# Minibinder edits against Pseudomonas acireductone dioxygenase

Target, acireductone dioxygenase from Pseudomonas: MTRLTVYHCSTPDIPNKVLSHLEDIAATLGELAIGFERAEATLPVSFEMSAEEVMTTCQGEVDAWMAKGGYESVDVLSIDEDHGQQTSTRSQWLREHRVAGKWVLCVVAGRVQLSLHAGDYVYAVLCERDDRITVPAGMAYWLDMSDRPRLVALRVLPDPDGWRPEYVEQPVHDRFQGFDD

Starting binder: MKKFVRKFIKRQLKFFIKALEKGDDRILNEENQFNLYFAVRYPNFKKLLEKYKDDPKELKKVLKKIEKKLEGVDDEEFEKVFEEELEKVLKKLK

Folding the sequences together gives this model.
Amino acid sequence: MTRLTVYHCSTPDIPNKVLSHLEDIAATLGELAIGFERAEATLPVSFEMSAEEVMTTCQGEVDAWMAKGGYESVDVLSIDEDHGQQTSTRSQWLREHRVAGKWVLCVVAGRVQLSLHAGDYVYAVLCERDDRITVPAGMAYWLDMSDRPRLVALRVLPDPDGWRPEYVEQPVHDRFQGFDD
Amino acid sequence: MKKFVRKFIKRQLKFFIKALEKGDDRILNEENQFNLYFAVRYPNFKKLLEKYKDDPKELKKVLKKIEKKLEGVDDEEFEKVFEEELEKVLKKLK
Repeated sequence: MTRLTVYHCSTPDIPNKVLSHLEDIAATLGELAIGFERAEATLPVSFEMSAEEVMTTCQGEVDAWMAKGGYESVDVLSIDEDHGQQTSTRSQWLREHRVAGKWVLCVVAGRVQLSLHAGDYVYAVLCERDDRITVPAGMAYWLDMSDRPRLVALRVLPDPDGWRPEYVEQPVHDRFQGFDD
Repeated sequence: MKKFVRKFIKRQLKFFIKALEKGDDRILNEENQFNLYFAVRYPNFKKLLEKYKDDPKELKKVLKKIEKKLEGVDDEEFEKVFEEELEKVLKKLK
């Protein structure tokens, strides 16, 4: 079930808000220009699919996102237990960073926590299948996953080079509860 | 939309040509998800990258020729001409 937990950075272990109704989640994220919507129909993606098979299956939705403008590439983020447990691989997405332009996370199978750092607050979105999150240009974030991760997501990205993270100098991600915490 | 397709193809061609000029060999890696969407949408472009994986200088020349053939092509025909030029290049390699 999709959930939004809002933390003040001074108290990273005490939630200020916990929201589970989709309209409330969308309204709260919308105050920060963070887009939240659900796909109208579930795409038939399985965890056994290759990145090419996932992209082919999702091509209609991807075309719709790309046509809105401002996006230059799309990739597939497929994460299983082996990749989620490797420290170097985990740090690539877990370490707080930003991308230069607006981008979209489309969860097409499994779950991931997307944590967005805006001002003195962290907005932790537990995303599930069919969630679509539009992240404003330059907003700092990180991804966190369970100890037994299962995720297939699309990233609709502003750079033709693909995912180009700009890691923050003073990250806060390690102060906040993770996906399983 | 045809205007989006023109802009997207043009930017991708310029991106690949620039990368080849800089010697960026990531774009020739067959495990490359550099722009997976473009490769899936235009399978003949993916085939072209595979055929030239060991000859980036020739790939750059081929892409520049395709870019030149697309000059002045209107929105309605742009994607079709792009696909036709890819097929022509692939045929010559056989």

All structures and changes in binding described here were computational predictions, and none was checked by experiment.

## Step 1: Q12Y and F34K

With Q12Y and F34K, the binder ranked lower than the starting design, which remained the parent sequence. In binder helix 1, Q12 had hydrogen-bonded to the backbone of target E72, whereas tyrosine only grazed that strand. In helix 2, F34 had rested against target D161, but lysine found no lasting partner. Binder N35 also lost its contacts with target E72 and S73, suggesting that the fit along the strand was disturbed.

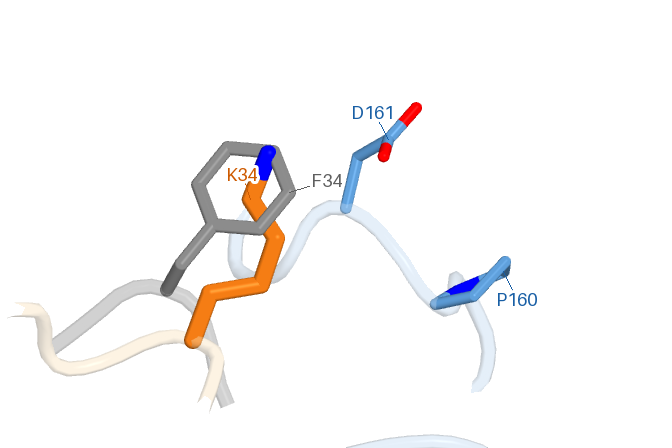
Binder edit F34K near target P160 and D161, with the old side chain gray, the new one orange and target residues blue. Only one of the repeated predictions is pictured each time, with dashes for its possible hydrogen bonds; the text follows the consensus of the predictions, so the two can differ.

## Step 2: K7R and F34K

Pairing K7R with F34K ranked higher and gave the new parent sequence. Binder K7, in helix 1, had made no stable contact, and arginine merely brushed target A67. This time K34 lay against target D161, a plausible setting for a positive charge. Binder N35, L36 and Y37 all gained hydrogen bonds to the backbone of target V74. The contrast with step 1 suggested that Q12Y had been the liability there, although neither edit here was tested alone.

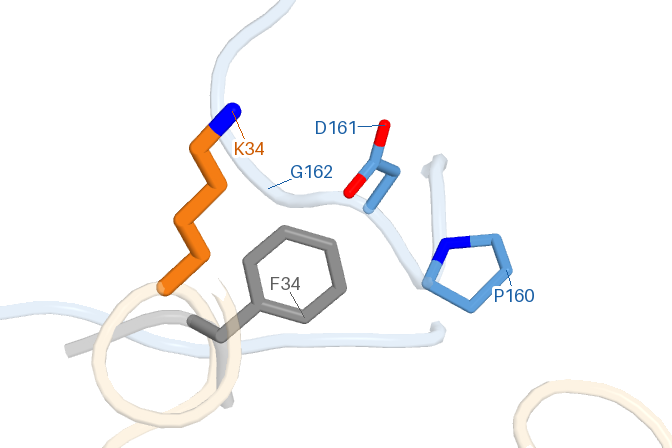
Binder edit F34K with target P160, D161 and G162.

## Step 3: K34N and R41H

The K34N and R41H variant ranked far lower than the parent sequence. Binder K34 had touched target D161, while R41, in helix 3, had formed a salt bridge with target D63. The variant could not be placed reliably, so its contacts were unknown. Removing positive charge beside both aspartates was a possible cause.

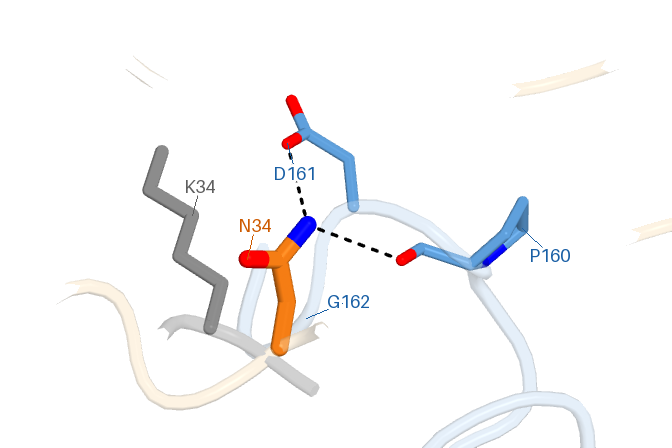
Binder edit K34N with target P160, D161 and G162.

## Step 4: V40K and R41S

V40K with R41S ranked far lower. In binder helix 3, V40 had sat against E52 and M55 of a target helix, and R41 had paired with target D63. No dependable binding arrangement emerged. Serine could not supply that salt bridge, and lysine may have suited the methionine surface poorly, but the two effects could not be separated.

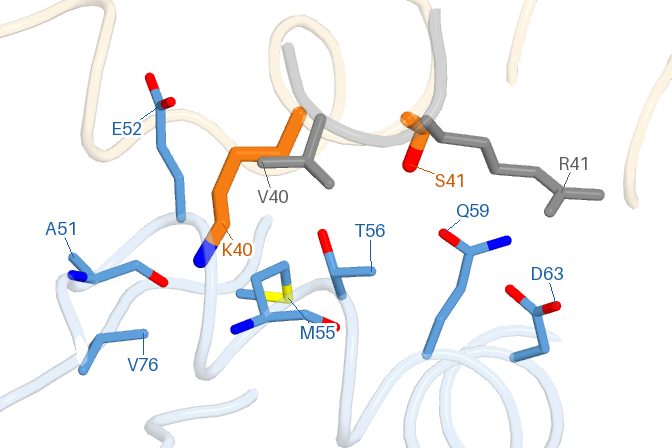
Binder edits V40K and R41S, overlaid on the parent sequence's pose, near target E52, M55 and D63.

## Step 5: F4G and Q12K

Introducing F4G and Q12K into helix 1 left the binder ranked lower. Glycine gave up the packing of F4 against target M66 and A67. Lysine exchanged the hydrogen bond between Q12 and the target E72 backbone for a glancing contact with target P160. Binder N35 again let go of target E72 and S73, and a new bond from binder Q33 to the target V76 backbone apparently did not compensate.

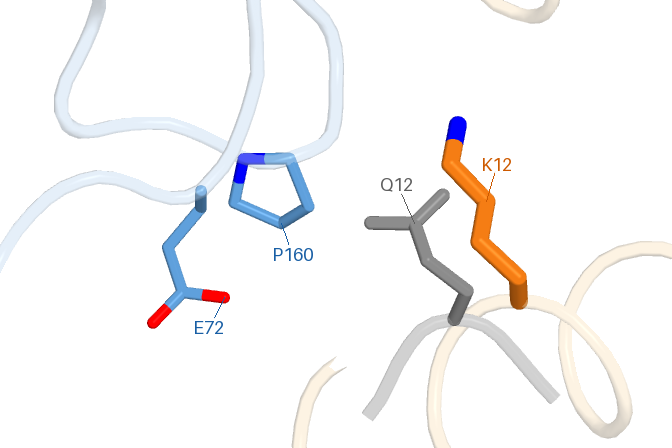
Binder edit Q12K with target E72 and P160.

## Step 6: K34Q and N35I

K34Q and N35I together ranked lower. From a binder loop, N35 had hydrogen-bonded to the backbones of target E72 and V74. Isoleucine, whose side chain cannot make such bonds, held no contact. Q34 only skimmed target D161 and R164, replacing the closer packing of K34. Binder Q12 lost its E72 bond too, hinting that positions 12 and 35 supported each other.

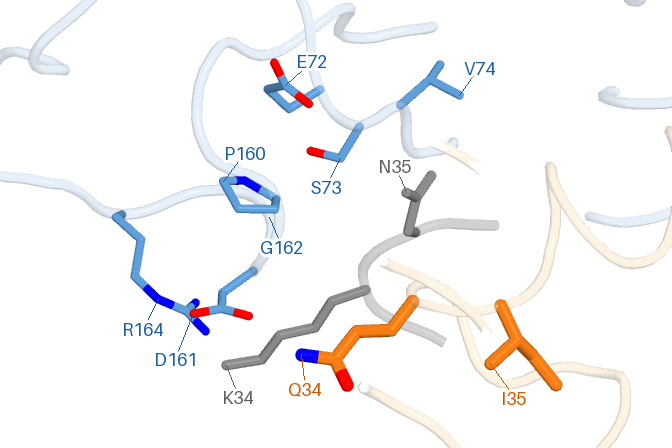
Binder edits K34Q and N35I with target E72, S73, V74, D161 and R164.

## Step 7: L36W and V40I

The design carrying L36W and V40I ranked far lower. In helix 3, binder L36 had nestled against target A51, E52, M55 and V76, with binder V40 sharing E52 and M55. Modelling gave no trustworthy complex. Both edits kept the side chains hydrophobic but enlarged them, so crowding was a reasonable inference.

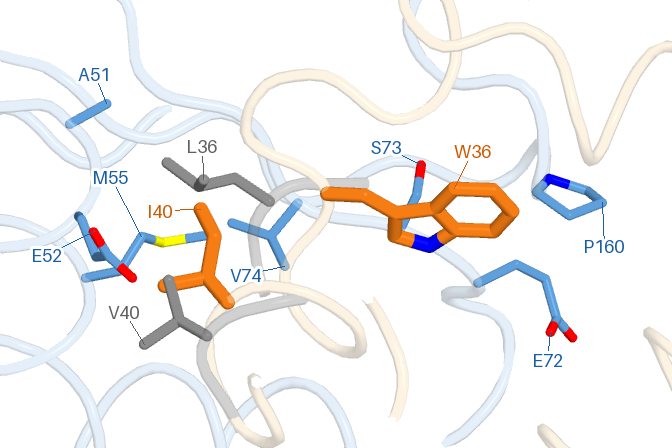
Binder edits L36W and V40I with target residues including A51, E52, M55 and V74.

## Step 8: F4K and N35F

F4K plus N35F ranked lower than the parent sequence. The binder shifted on the target, and K4 met target G69 instead of the hydrophobic M66 and A67. F35 kept none of the asparagine's strand contacts, and binder Q12 again lost its bond to target E72. As in step 6, a nonpolar residue at position 35 seemed ill suited to the target's backbone groups.

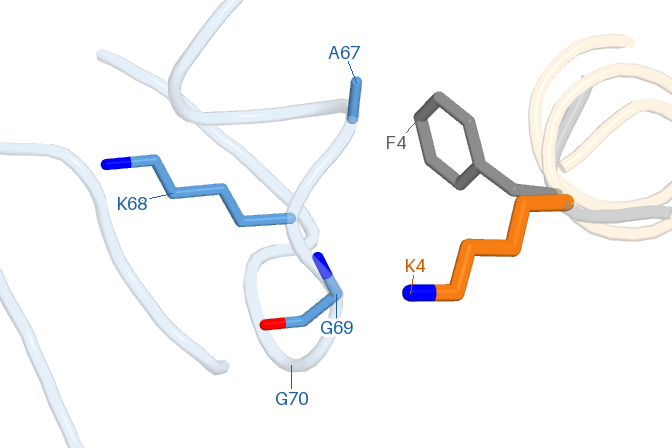
Binder edit F4K, with the old binder overlaid on the new pose, near target A67, K68, G69 and G70.

## Step 9: N35R and Y37V

Combining N35R and Y37V produced a design that ranked far lower. Binder Y37, in helix 3, had packed against target M55, V62, M66 and V74 while hydrogen-bonding to D63. The variant had no credible docked position. Valine lacked the ring's reach and its hydroxyl, and arginine may have been too long to reproduce the strand bonds of N35.

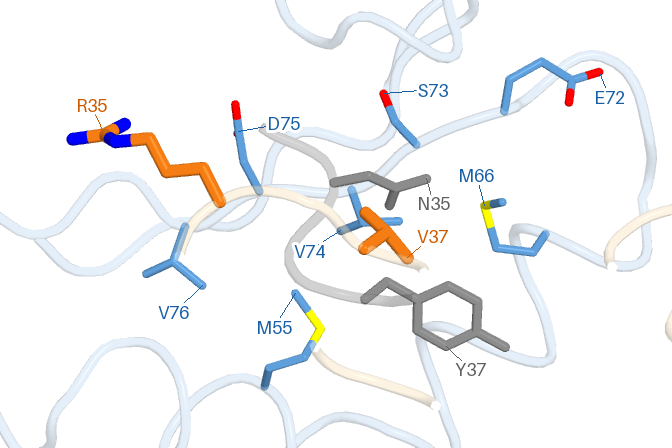
Binder edits Y37V and N35R, overlaid on the parent sequence's pose, near target M55, M66 and E72 through V76.

## Step 10: F4V and E31F

With F4V and E31F, the binder ranked higher, and both edits entered the parent sequence. Valine kept the contact of F4 with target A67 but dropped M66. Position 31, in binder helix 2, engaged the target steadily as neither glutamate nor phenylalanine. Binder K34 gained a hydrogen bond to the target D161 backbone, but the edited residues' own contacts did not explain the improvement.

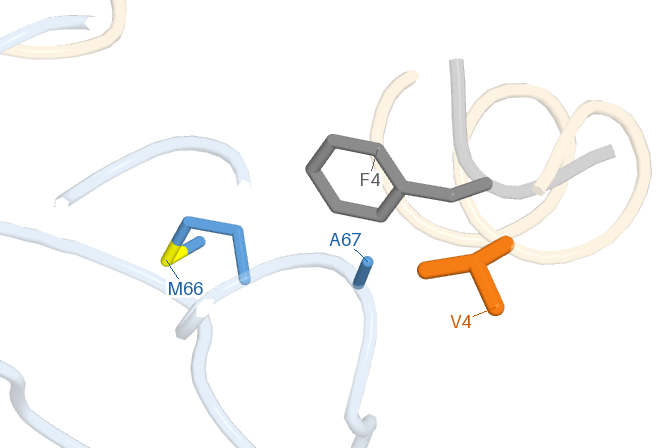
Binder edit F4V with target M66 and A67.

## Step 11: R7K and L36D

R7K with L36D ranked far lower than the updated parent sequence. Binder position 7 lost only faint contacts with target G69 and G70. D36 kept the backbone bond to target V74 and reached D75 and the V76 backbone, but abandoned the leucine's packing against A51, E52 and M55. Binder K34 also lost its bond to the target D161 backbone. Trading hydrophobic contact for a negative charge among acidic residues probably accounted for much of the drop.

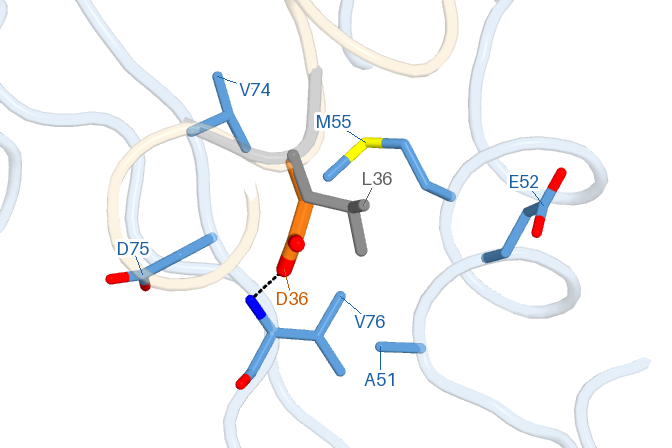
Binder edit L36D with target A51, E52, M55 and V74 through V76.

## Step 12: Q12N and Q33R

The Q12N and Q33R variant ranked higher and became the parent sequence. The shorter amide of N12 preserved the hydrogen bond to the target E72 backbone. In binder helix 2, R33 made only slight contact with target D75, as glutamine had, while K34 gained a salt bridge with target D161. Better charge complementarity may have helped, though neither edit could be credited alone.

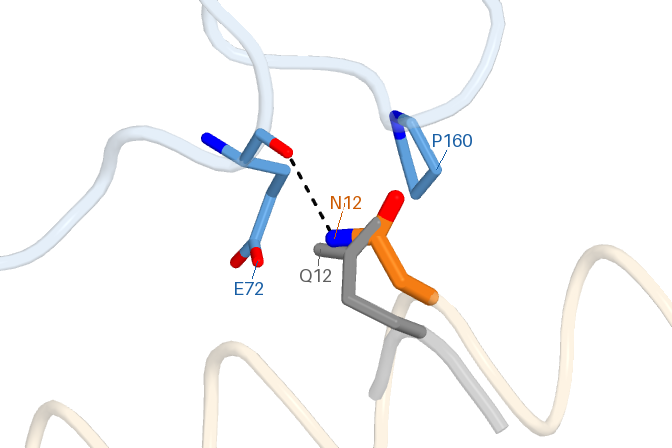
Binder edit Q12N with target E72 and P160.

## Step 13: K34R and R41T

After K34R and R41T, the design ranked far lower. Binder K34 had held target D161 through packing, a backbone hydrogen bond and a salt bridge, and R41 had bridged to target D63. The new placement was too uncertain to interpret. Since position 34 stayed positive, suspicion fell on losing R41, as in steps 3 and 4, though it was never edited alone.

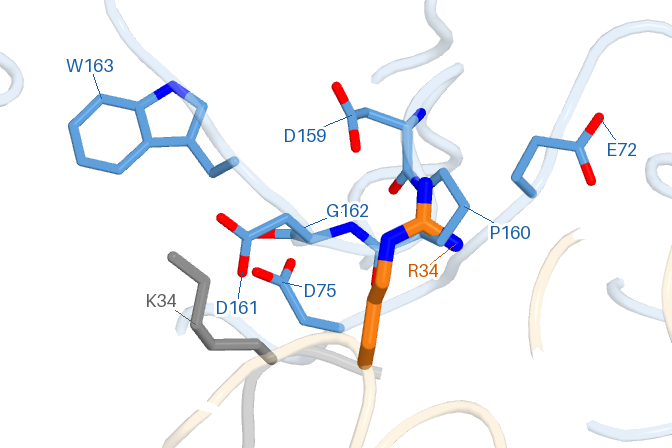
Binder edit K34R, overlaid on the parent sequence's pose, near target D159 through W163.

## Step 14: F15Y and R26Y

F15Y and R26Y ranked lower as a pair. In binder helix 1, Y15 retained the packing of F15 against target P160 and D161 and added a hydrogen bond to D161. In helix 2, Y26 lost the arginine's salt bridge to that same aspartate and found no replacement. The lost charge pair presumably outweighed the added bond.

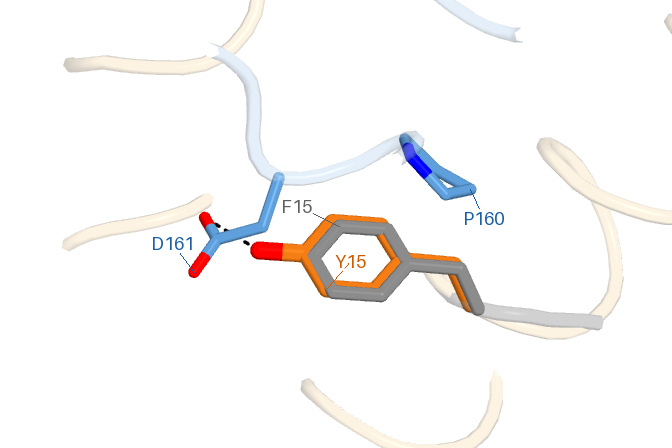
Binder edit F15Y with target P160 and D161.

## Step 15: R26E and K34Y

The binder with R26E and K34Y ranked far lower. Both salt bridges to target D161 disappeared: E26 had no settled contact, and Y34 rested only on target G162. Binder N12 and N35 also lost their bonds to the target E72 backbone. Making helix 2 more negative likely disfavored its approach to this acidic loop.

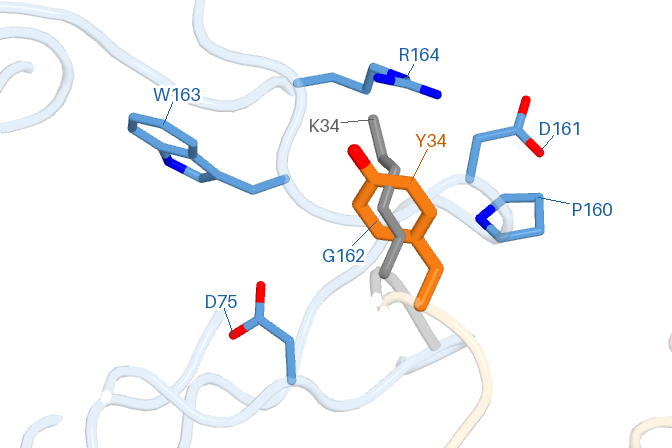
Binder edit K34Y with target D75 and P160 through R164.

## The final design and what the predictions favored

The best design came from step 12 and ranked far higher than the start. It carried F4V, K7R, Q12N, E31F, Q33R and F34K, and its interface was predicted with confidence.

Final binder: MKKVVRRFIKRNLKFFIKALEKGDDRILNEFNRKNLYFAVRYPNFKKLLEKYKDDPKELKKVLKKIEKKLEGVDDEEFEKVFEEELEKVLKKLK

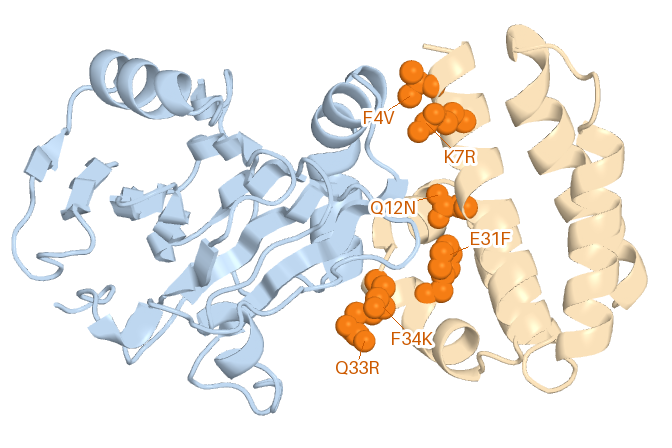
The whole final complex, with the target pale blue, the binder pale orange and side chains that differ from the start as orange spheres.

The predictions favored positive binder residues facing the target's acidic ones: R41 at D63, R26 and K34 at D161, and R7 at E72. Binder R11 and K46 also bridged to target E72 and E52, respectively, but were never varied. Along the target strand from E72 to V74, they favored amide side chains at binder positions 12 and 35, beside backbone bonds from L36 and Y37.

Hydrophobic packing centred on binder L36, Y37 and V40 around target M55, with F8 on target M66 and F15 on target P160. A small hydrophobic residue sufficed at binder position 4.

Because edits came in pairs, these preferences remained inferences. For predicted binding, the things to avoid were removing R41 or R26, putting bulky or charged residues at positions 12, 35 or 36, and shrinking Y37.